The target is a bacterial transcriptional regulator of the RrF2 family. Its binding site is built from helices and adjoining loops near the start of the chain, with several basic side chains and two tyrosines.

Target sequence: MRLSTRGRYGMRVLLELALNYGKGPISVKEISKKQGLSKGYVEHIIVALQKAGIVKTIRGKEGGCSLAREPAKISVAEALNVLEGPLSPVECIEDIRLCRRVKVCAVRDVWVGLKTTIENFLRSITLADLVKIHREKIGSEQILMYYI

The starting design is a helical minibinder of 76 residues: GLDRDARRLTRALRSAKRQIKRAKRRGETRKAERLADWEEVFMYALQDFKKAIKKGDRSAARESLDQAEAALRKLQ

Here is the predicted structure of the unmutated complex.
């Protein structure tokens, strides 16, 4: 299984949108600045997420991007499926023609089980959960920086 | 200046594309995928840089150049 730069950076873009949810749209420029990503790359990611119905855009000077649904209703599994496609530990799970022994391969059954476990775990985590984790880490860092 | 940086980075993008092709021919699938990922990031940063130069926006050009250089380091 491999998470691409697009998947990793796409999740950072989604985190920024989730943090801003309910506060009006956020511009591509502001996302780019906060995440240290080029504006063109952020736009590229936003187009994919918009086509999938995860993000909506609002035109105009006061426009920008926002999540199309509440962060609590968007799982990491849904988001990564858009950004990466299906996640699989080995190729032969996704294409039966790549493994000539698929009908007798006990090891393939282990990989299918692993894939299912990964999918279930990612389905259990929402963008709202990511916001909570993010805020807990920032809070801890700020407390530590305060006492140093 | 900035025009020299744009030409240098454009040559670097061509080199990255050749590296990806070479990795594919050698069957180095993981290497080819990693290079393609960073080539994409680099390409978009370079596009932003060229646009900023064309507009005469030196602040945006400096920022985009830094982003392109960071992505280029991942390709090397």

The binder's second helix makes most of the contacts. Its Asp37 and Trp38 lie by target Thr5, its Glu40, Val41 and Tyr44 gather around target Tyr41, and its Asp48 meets the target's backbone. Each variant is compared with the parent sequence, the best design so far. All structures and binding changes here come from computer prediction, with nothing measured at the bench.

Mutating binder Tyr44 to Arg is predicted to impair binding severely. The tyrosine rests against target Gly40, Tyr41 and His44 and hydrogen bonds to the histidine. With arginine the binder has no reliable placement, perhaps because a flexible, charged chain cannot stand in for the ring.

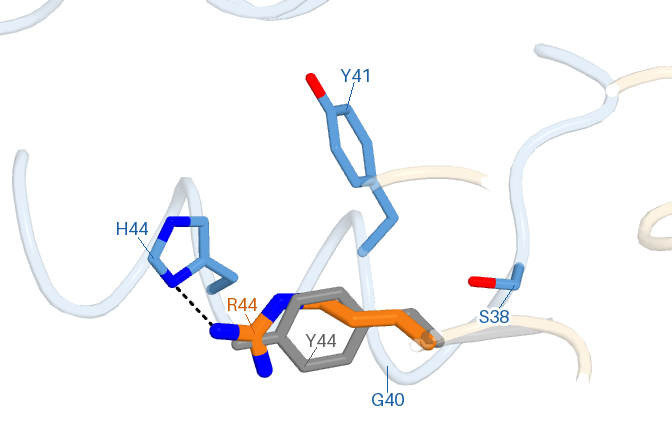
Binder Tyr44 (gray) to Arg (orange), with target Gly40, Tyr41 and His44 in blue. Dashes in these pictures mark polar contacts in a single prediction; only those that persist from model to model count as bonds in the text.

Changing binder Tyr44 to Asn makes the design far less likely to bind, by the model. The complex is again uncertain. Asparagine can form hydrogen bonds, but is probably too short to cover the surface that tyrosine does.

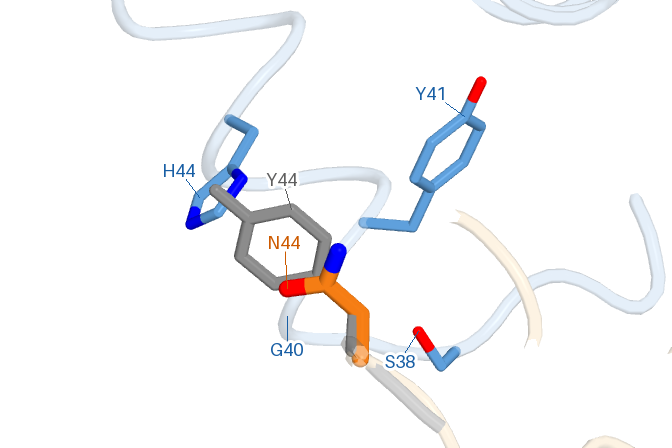
Binder Tyr44 to Asn, beside target Gly40, Tyr41 and His44.

Binder Val41 to Met is predicted to be harmless, without a clear gain, so valine stays. Valine touches target Thr5, Tyr9 and Tyr41, while methionine touches only the two tyrosines. Nonpolar contact with those rings may be enough here.

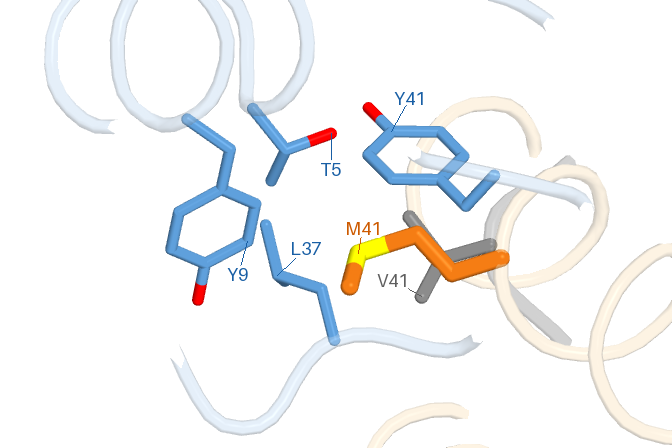
Binder Val41 to Met, among target Thr5, Tyr9 and Tyr41.

Binder Tyr44 to Ile is predicted to diminish binding greatly. No dependable arrangement replaces the ring's fit against target Gly40, Tyr41 and His44, suggesting that hydrophobicity alone is insufficient.

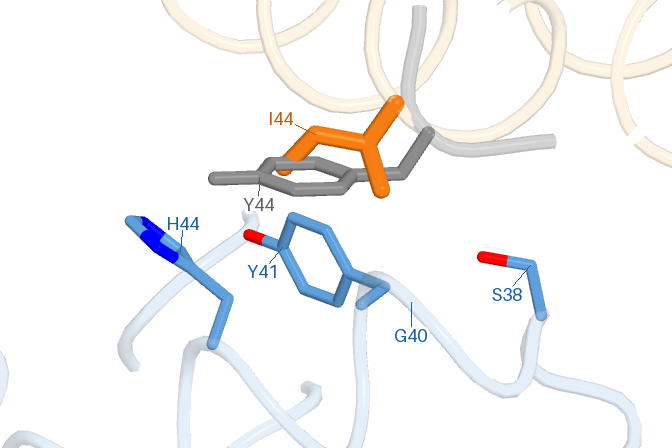
Binder Tyr44 to Ile, near target Gly40, Tyr41 and His44.

The binder mutation Asp37 to Asn is predicted to be harmful. Aspartate forms a salt bridge with target Arg2 and a hydrogen bond to the backbone of Thr5. Asparagine still touches target Ser4 and Thr5, bonding to the latter through its own backbone, but the salt bridge is gone. The two side chains are similar in size, which points to charge as the cause.

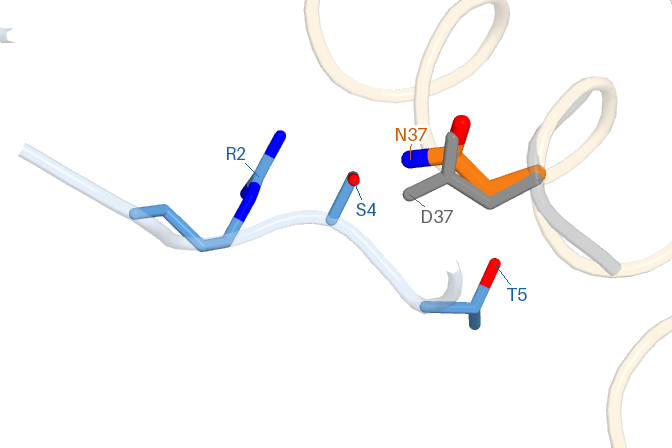
Binder Asp37 to Asn, with target Arg2, Ser4 and Thr5.

Changing binder Trp38 to Tyr is predicted to boost binding greatly. Tryptophan lies against target Thr5 and Tyr9. Tyrosine keeps the Thr5 contact, gives up Tyr9 and gains a hydrogen bond to target Arg8. A ring tipped with a hydroxyl plausibly suits this partly polar spot better. This variant becomes the parent sequence.

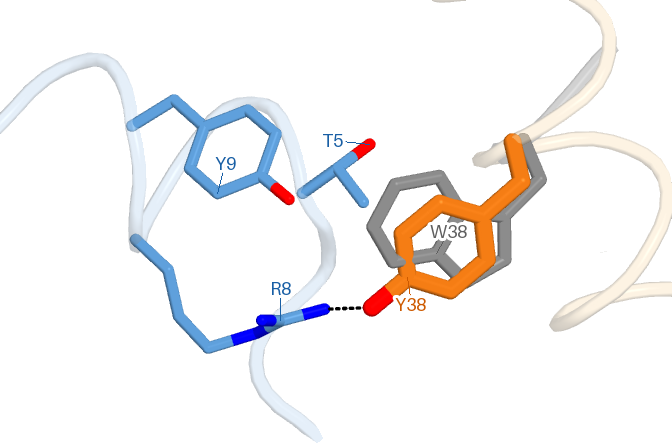
Binder Trp38 to Tyr, with target Thr5, Arg8 and Tyr9.

With binder Ala45 to Met, the design is much less likely to bind, by the model. This second-helix alanine only grazes target Ser38, and methionine leaves the binder's position unresolved. There may be no room for a long side chain.

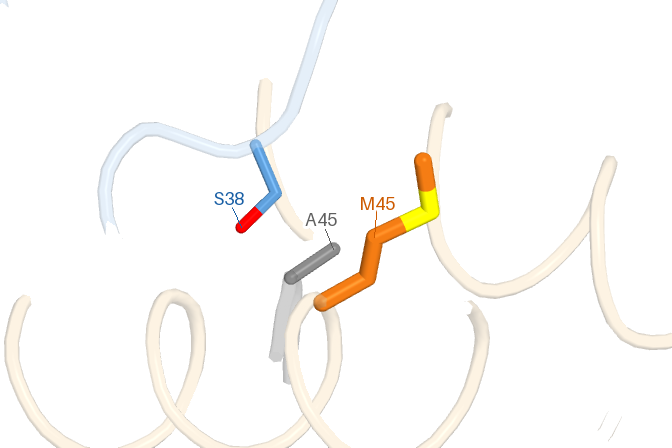
Binder Ala45 to Met, next to target Ser38.

In the binder's third helix, Gln67 to Asp is predicted to impair binding. Glutamine touches target Ser38 and hydrogen bonds to the backbone of Leu37. Aspartate, shorter and lacking a side-chain donor, keeps only the Ser38 contact. Binder Val41 also loses touch with target Thr5.

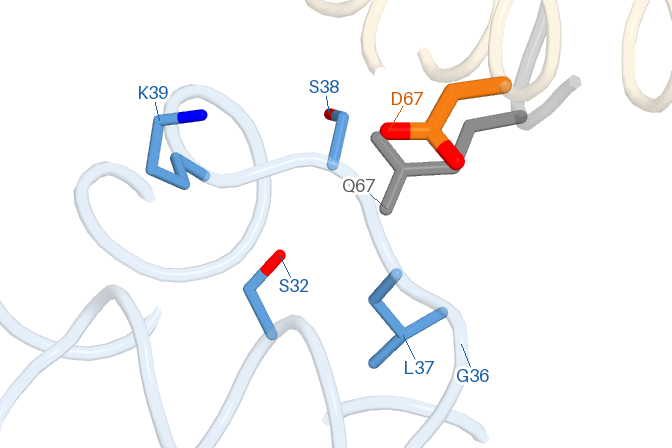
Binder Gln67 to Asp, near target Leu37, Ser38 and Lys39.

Ile20 to Val, in the binder's first helix, leaves predicted binding about the same. Neither residue makes lasting contact with the target, which fits the outcome. The parent sequence keeps isoleucine.

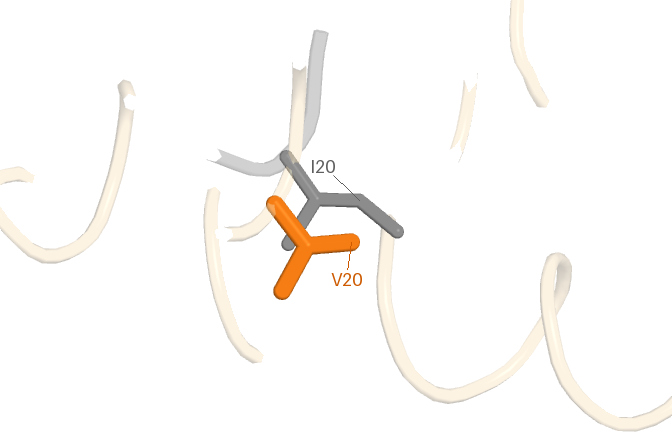
Binder Ile20 to Val, with no target residue close enough to show.

Binder Asp37 to Trp is predicted to diminish binding. The large ring spreads over target Arg2, Leu3, Ser4 and Thr5, but cannot form the salt bridge. Binder Arg30 also ends up near target Arg2, bringing like charges together. The wider contact apparently does not repay these electrostatic costs.

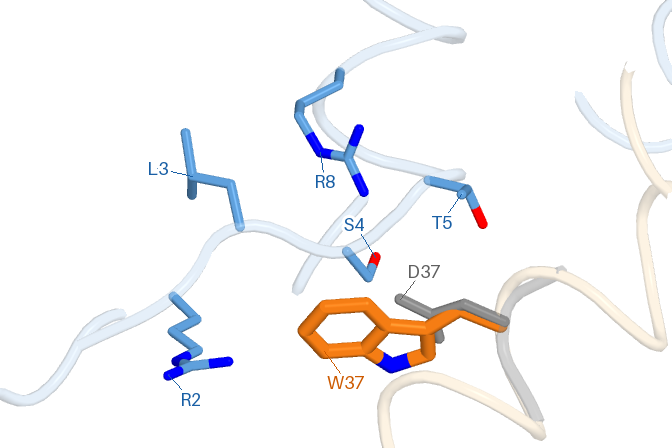
Binder Asp37 to Trp, with target Arg2, Leu3, Ser4 and Thr5.

Mutating binder Val41 to Ile is predicted to be harmful. Both residues contact target Thr5, Tyr9 and Tyr41, but binder Tyr38 now loses its hydrogen bond to target Arg8. Since flexible methionine was tolerated, albeit alongside Trp38, the trouble may be extra bulk on a stiff, branched side chain.

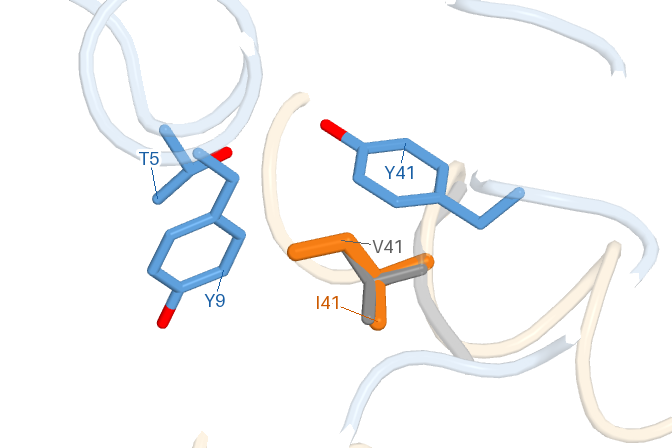
Binder Val41 to Ile, among target Thr5, Tyr9 and Tyr41.

The variant with binder Tyr38 to Lys is less likely to bind, by the model. Lysine keeps neither the contact with target Thr5 nor the bond to Arg8. Binder Asp37 trades its salt bridge for hydrogen bonds to target Thr5 and the Arg6 backbone, and binder Arg34 settles against target Arg2. These new contacts seem to compensate only in part.

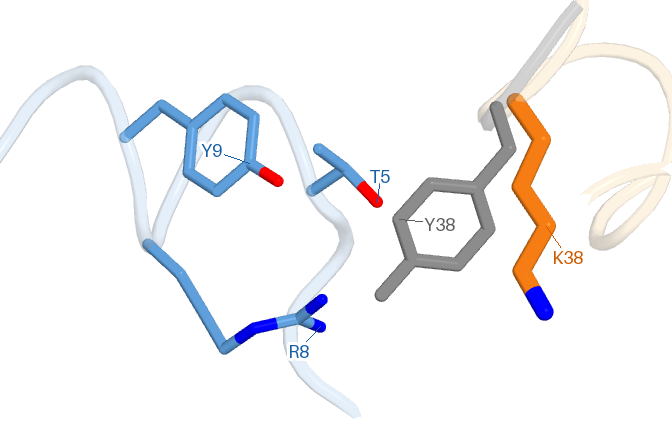
Binder Tyr38 to Lys, near target Thr5, Arg8 and Tyr9.

Binder Glu40 to Arg, a charge reversal, is predicted to impair binding. Arginine still leans on target Tyr41 but drops the hydrogen bond to His44. Binder Asp37 gains a bond to target Thr5 while losing its salt bridge to Arg2. An acid probably suits this basic surface better.

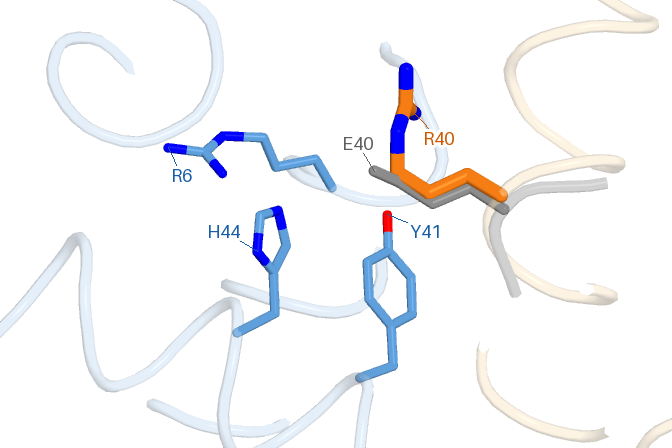
Binder Glu40 to Arg, with target Arg6, Tyr41 and His44.

Changing binder Asp37 to Ala is predicted to be very harmful. Alanine merely brushes target Thr5, with no salt bridge or hydrogen bond, and binder Val41 loses its own contact with that threonine. Asparagine and tryptophan at least preserve the packing, which may explain their smaller cost.

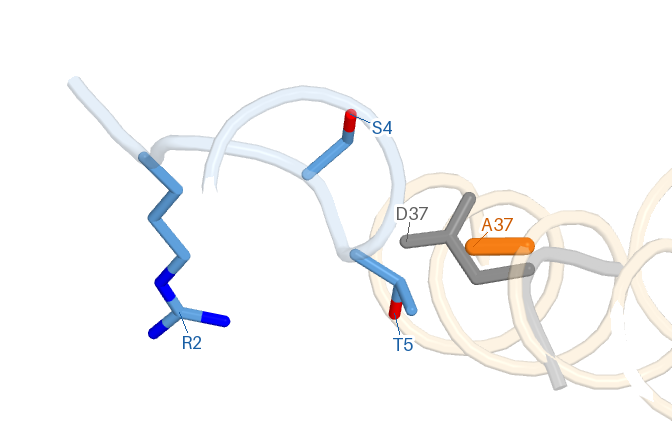
Binder Asp37 to Ala, beside target Arg2, Ser4 and Thr5.

Binder Tyr38 to Leu is predicted to diminish binding sharply. Leucine cannot hydrogen bond to target Arg8 and does not stay against Thr5. None of the new contacts seen with lysine appears, possibly explaining the larger loss.

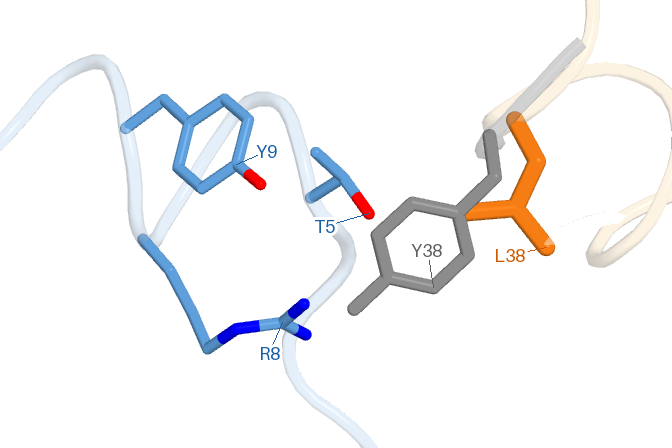
Binder Tyr38 to Leu, near target Thr5, Arg8 and Tyr9.

With binder Tyr44 to Leu, binding is far less likely, by the model. Leucine still touches target Gly40, Tyr41 and His44, and binder Asp37 gains a hydrogen bond to target Thr5, but the bond to His44 disappears. Tyrosine's hydroxyl, its flat ring or both appear to matter.

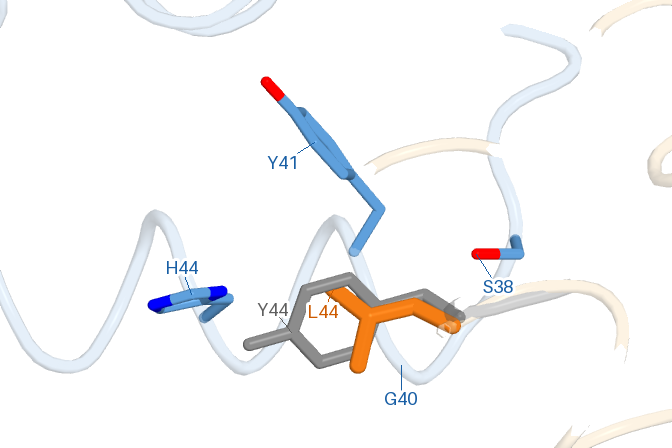
Binder Tyr44 to Leu, with target Gly40, Tyr41 and His44.

The binder mutation Asp48 to Asn is predicted to impair binding greatly. Aspartate hydrogen bonds to the backbone of target Lys39 and Gly40, whereas asparagine yields no trustworthy complex. Backbone NH groups at the start of a helix generally favor a negative partner, so a neutral amide is probably a poor substitute.

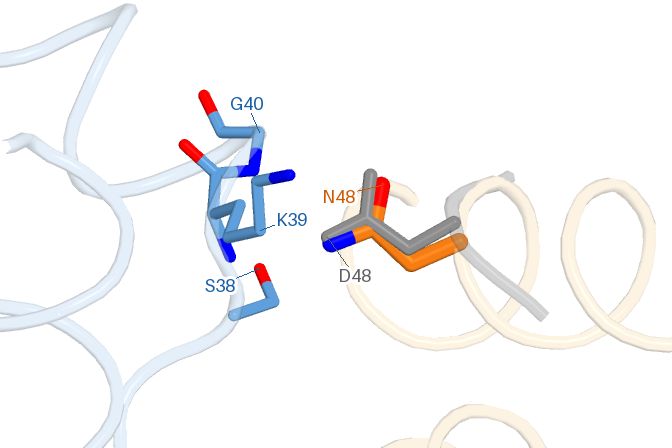
Binder Asp48 to Asn, by target Ser38, Lys39 and Gly40.

Glu33 to Pro, in the binder's second helix, is predicted to be highly harmful. Glutamate holds target Arg2 with a salt bridge and a hydrogen bond from its own backbone. Proline keeps neither, and binder Asp37 loses its bridge to the same arginine. Besides removing a charge, proline may distort the helix.

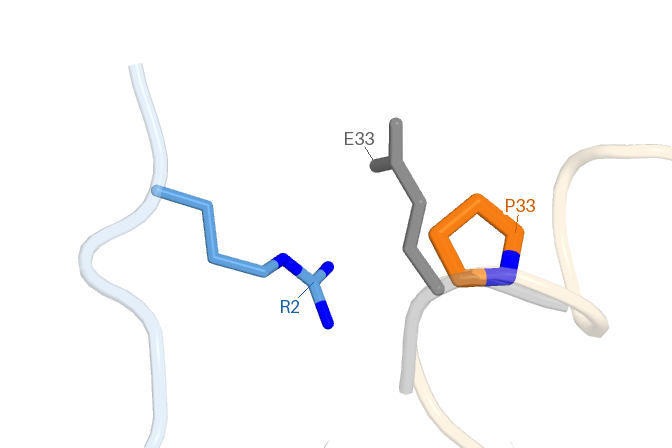
Binder Glu33 to Pro, with target Arg2.

Ala60 to Asp, in the binder's third helix, is predicted to improve binding. Alanine has no consistent target contact, while aspartate forms a salt bridge with target Lys39. The gain likely comes from adding a charge pair at a previously unused position. This mutation is carried forward.

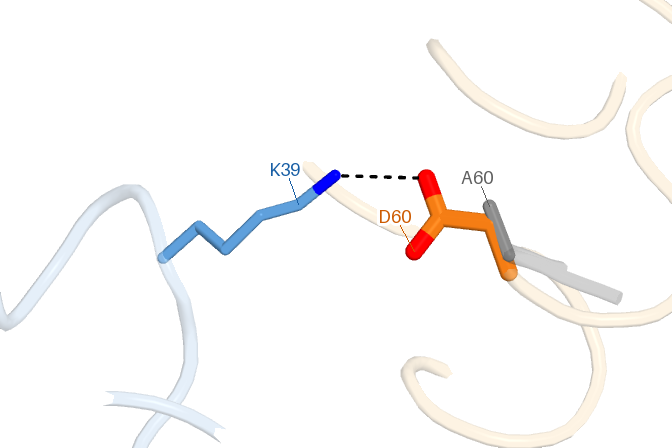
Binder Ala60 to Asp, with target Lys39.

The best design overall combines Trp38 to Tyr with Ala60 to Asp. It is predicted to bind far better than the starting design, and its interface is modelled with confidence.

Final sequence: GLDRDARRLTRALRSAKRQIKRAKRRGETRKAERLADYEEVFMYALQDFKKAIKKGDRSDARESLDQAEAALRKLQ

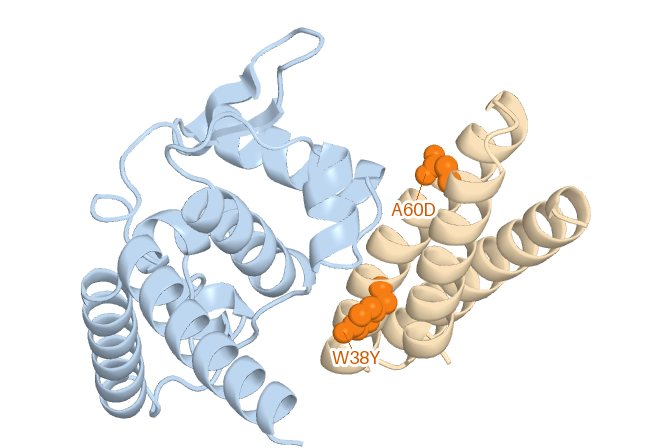
The final complex, with the target pale blue, the binder pale orange and the changed side chains, Tyr38 and Asp60, as orange spheres.

For this target, the predictions favor a binder that meets basic residues with acidic ones. In the final design, binder Glu33 and Asp37 pair with target Arg2, binder Glu40 with target Arg6, and binder Asp60 with target Lys39. Target backbone groups are served by the binder's charged Asp48 and, in an earlier parent sequence, by its Gln67, which is preferred to aspartate.

The predictions also favor two binder tyrosines that both pack and hydrogen bond: Tyr38 at target Thr5 and Arg8, and Tyr44 at target Gly40, Tyr41 and His44. Between them, binder position 41 suits a nonpolar valine, or possibly methionine. The changes to avoid in the binder are replacing either tyrosine with a nonaromatic residue, neutralizing or reversing the interface acids, and introducing isoleucine at 41, a long side chain at 45 or proline at 33.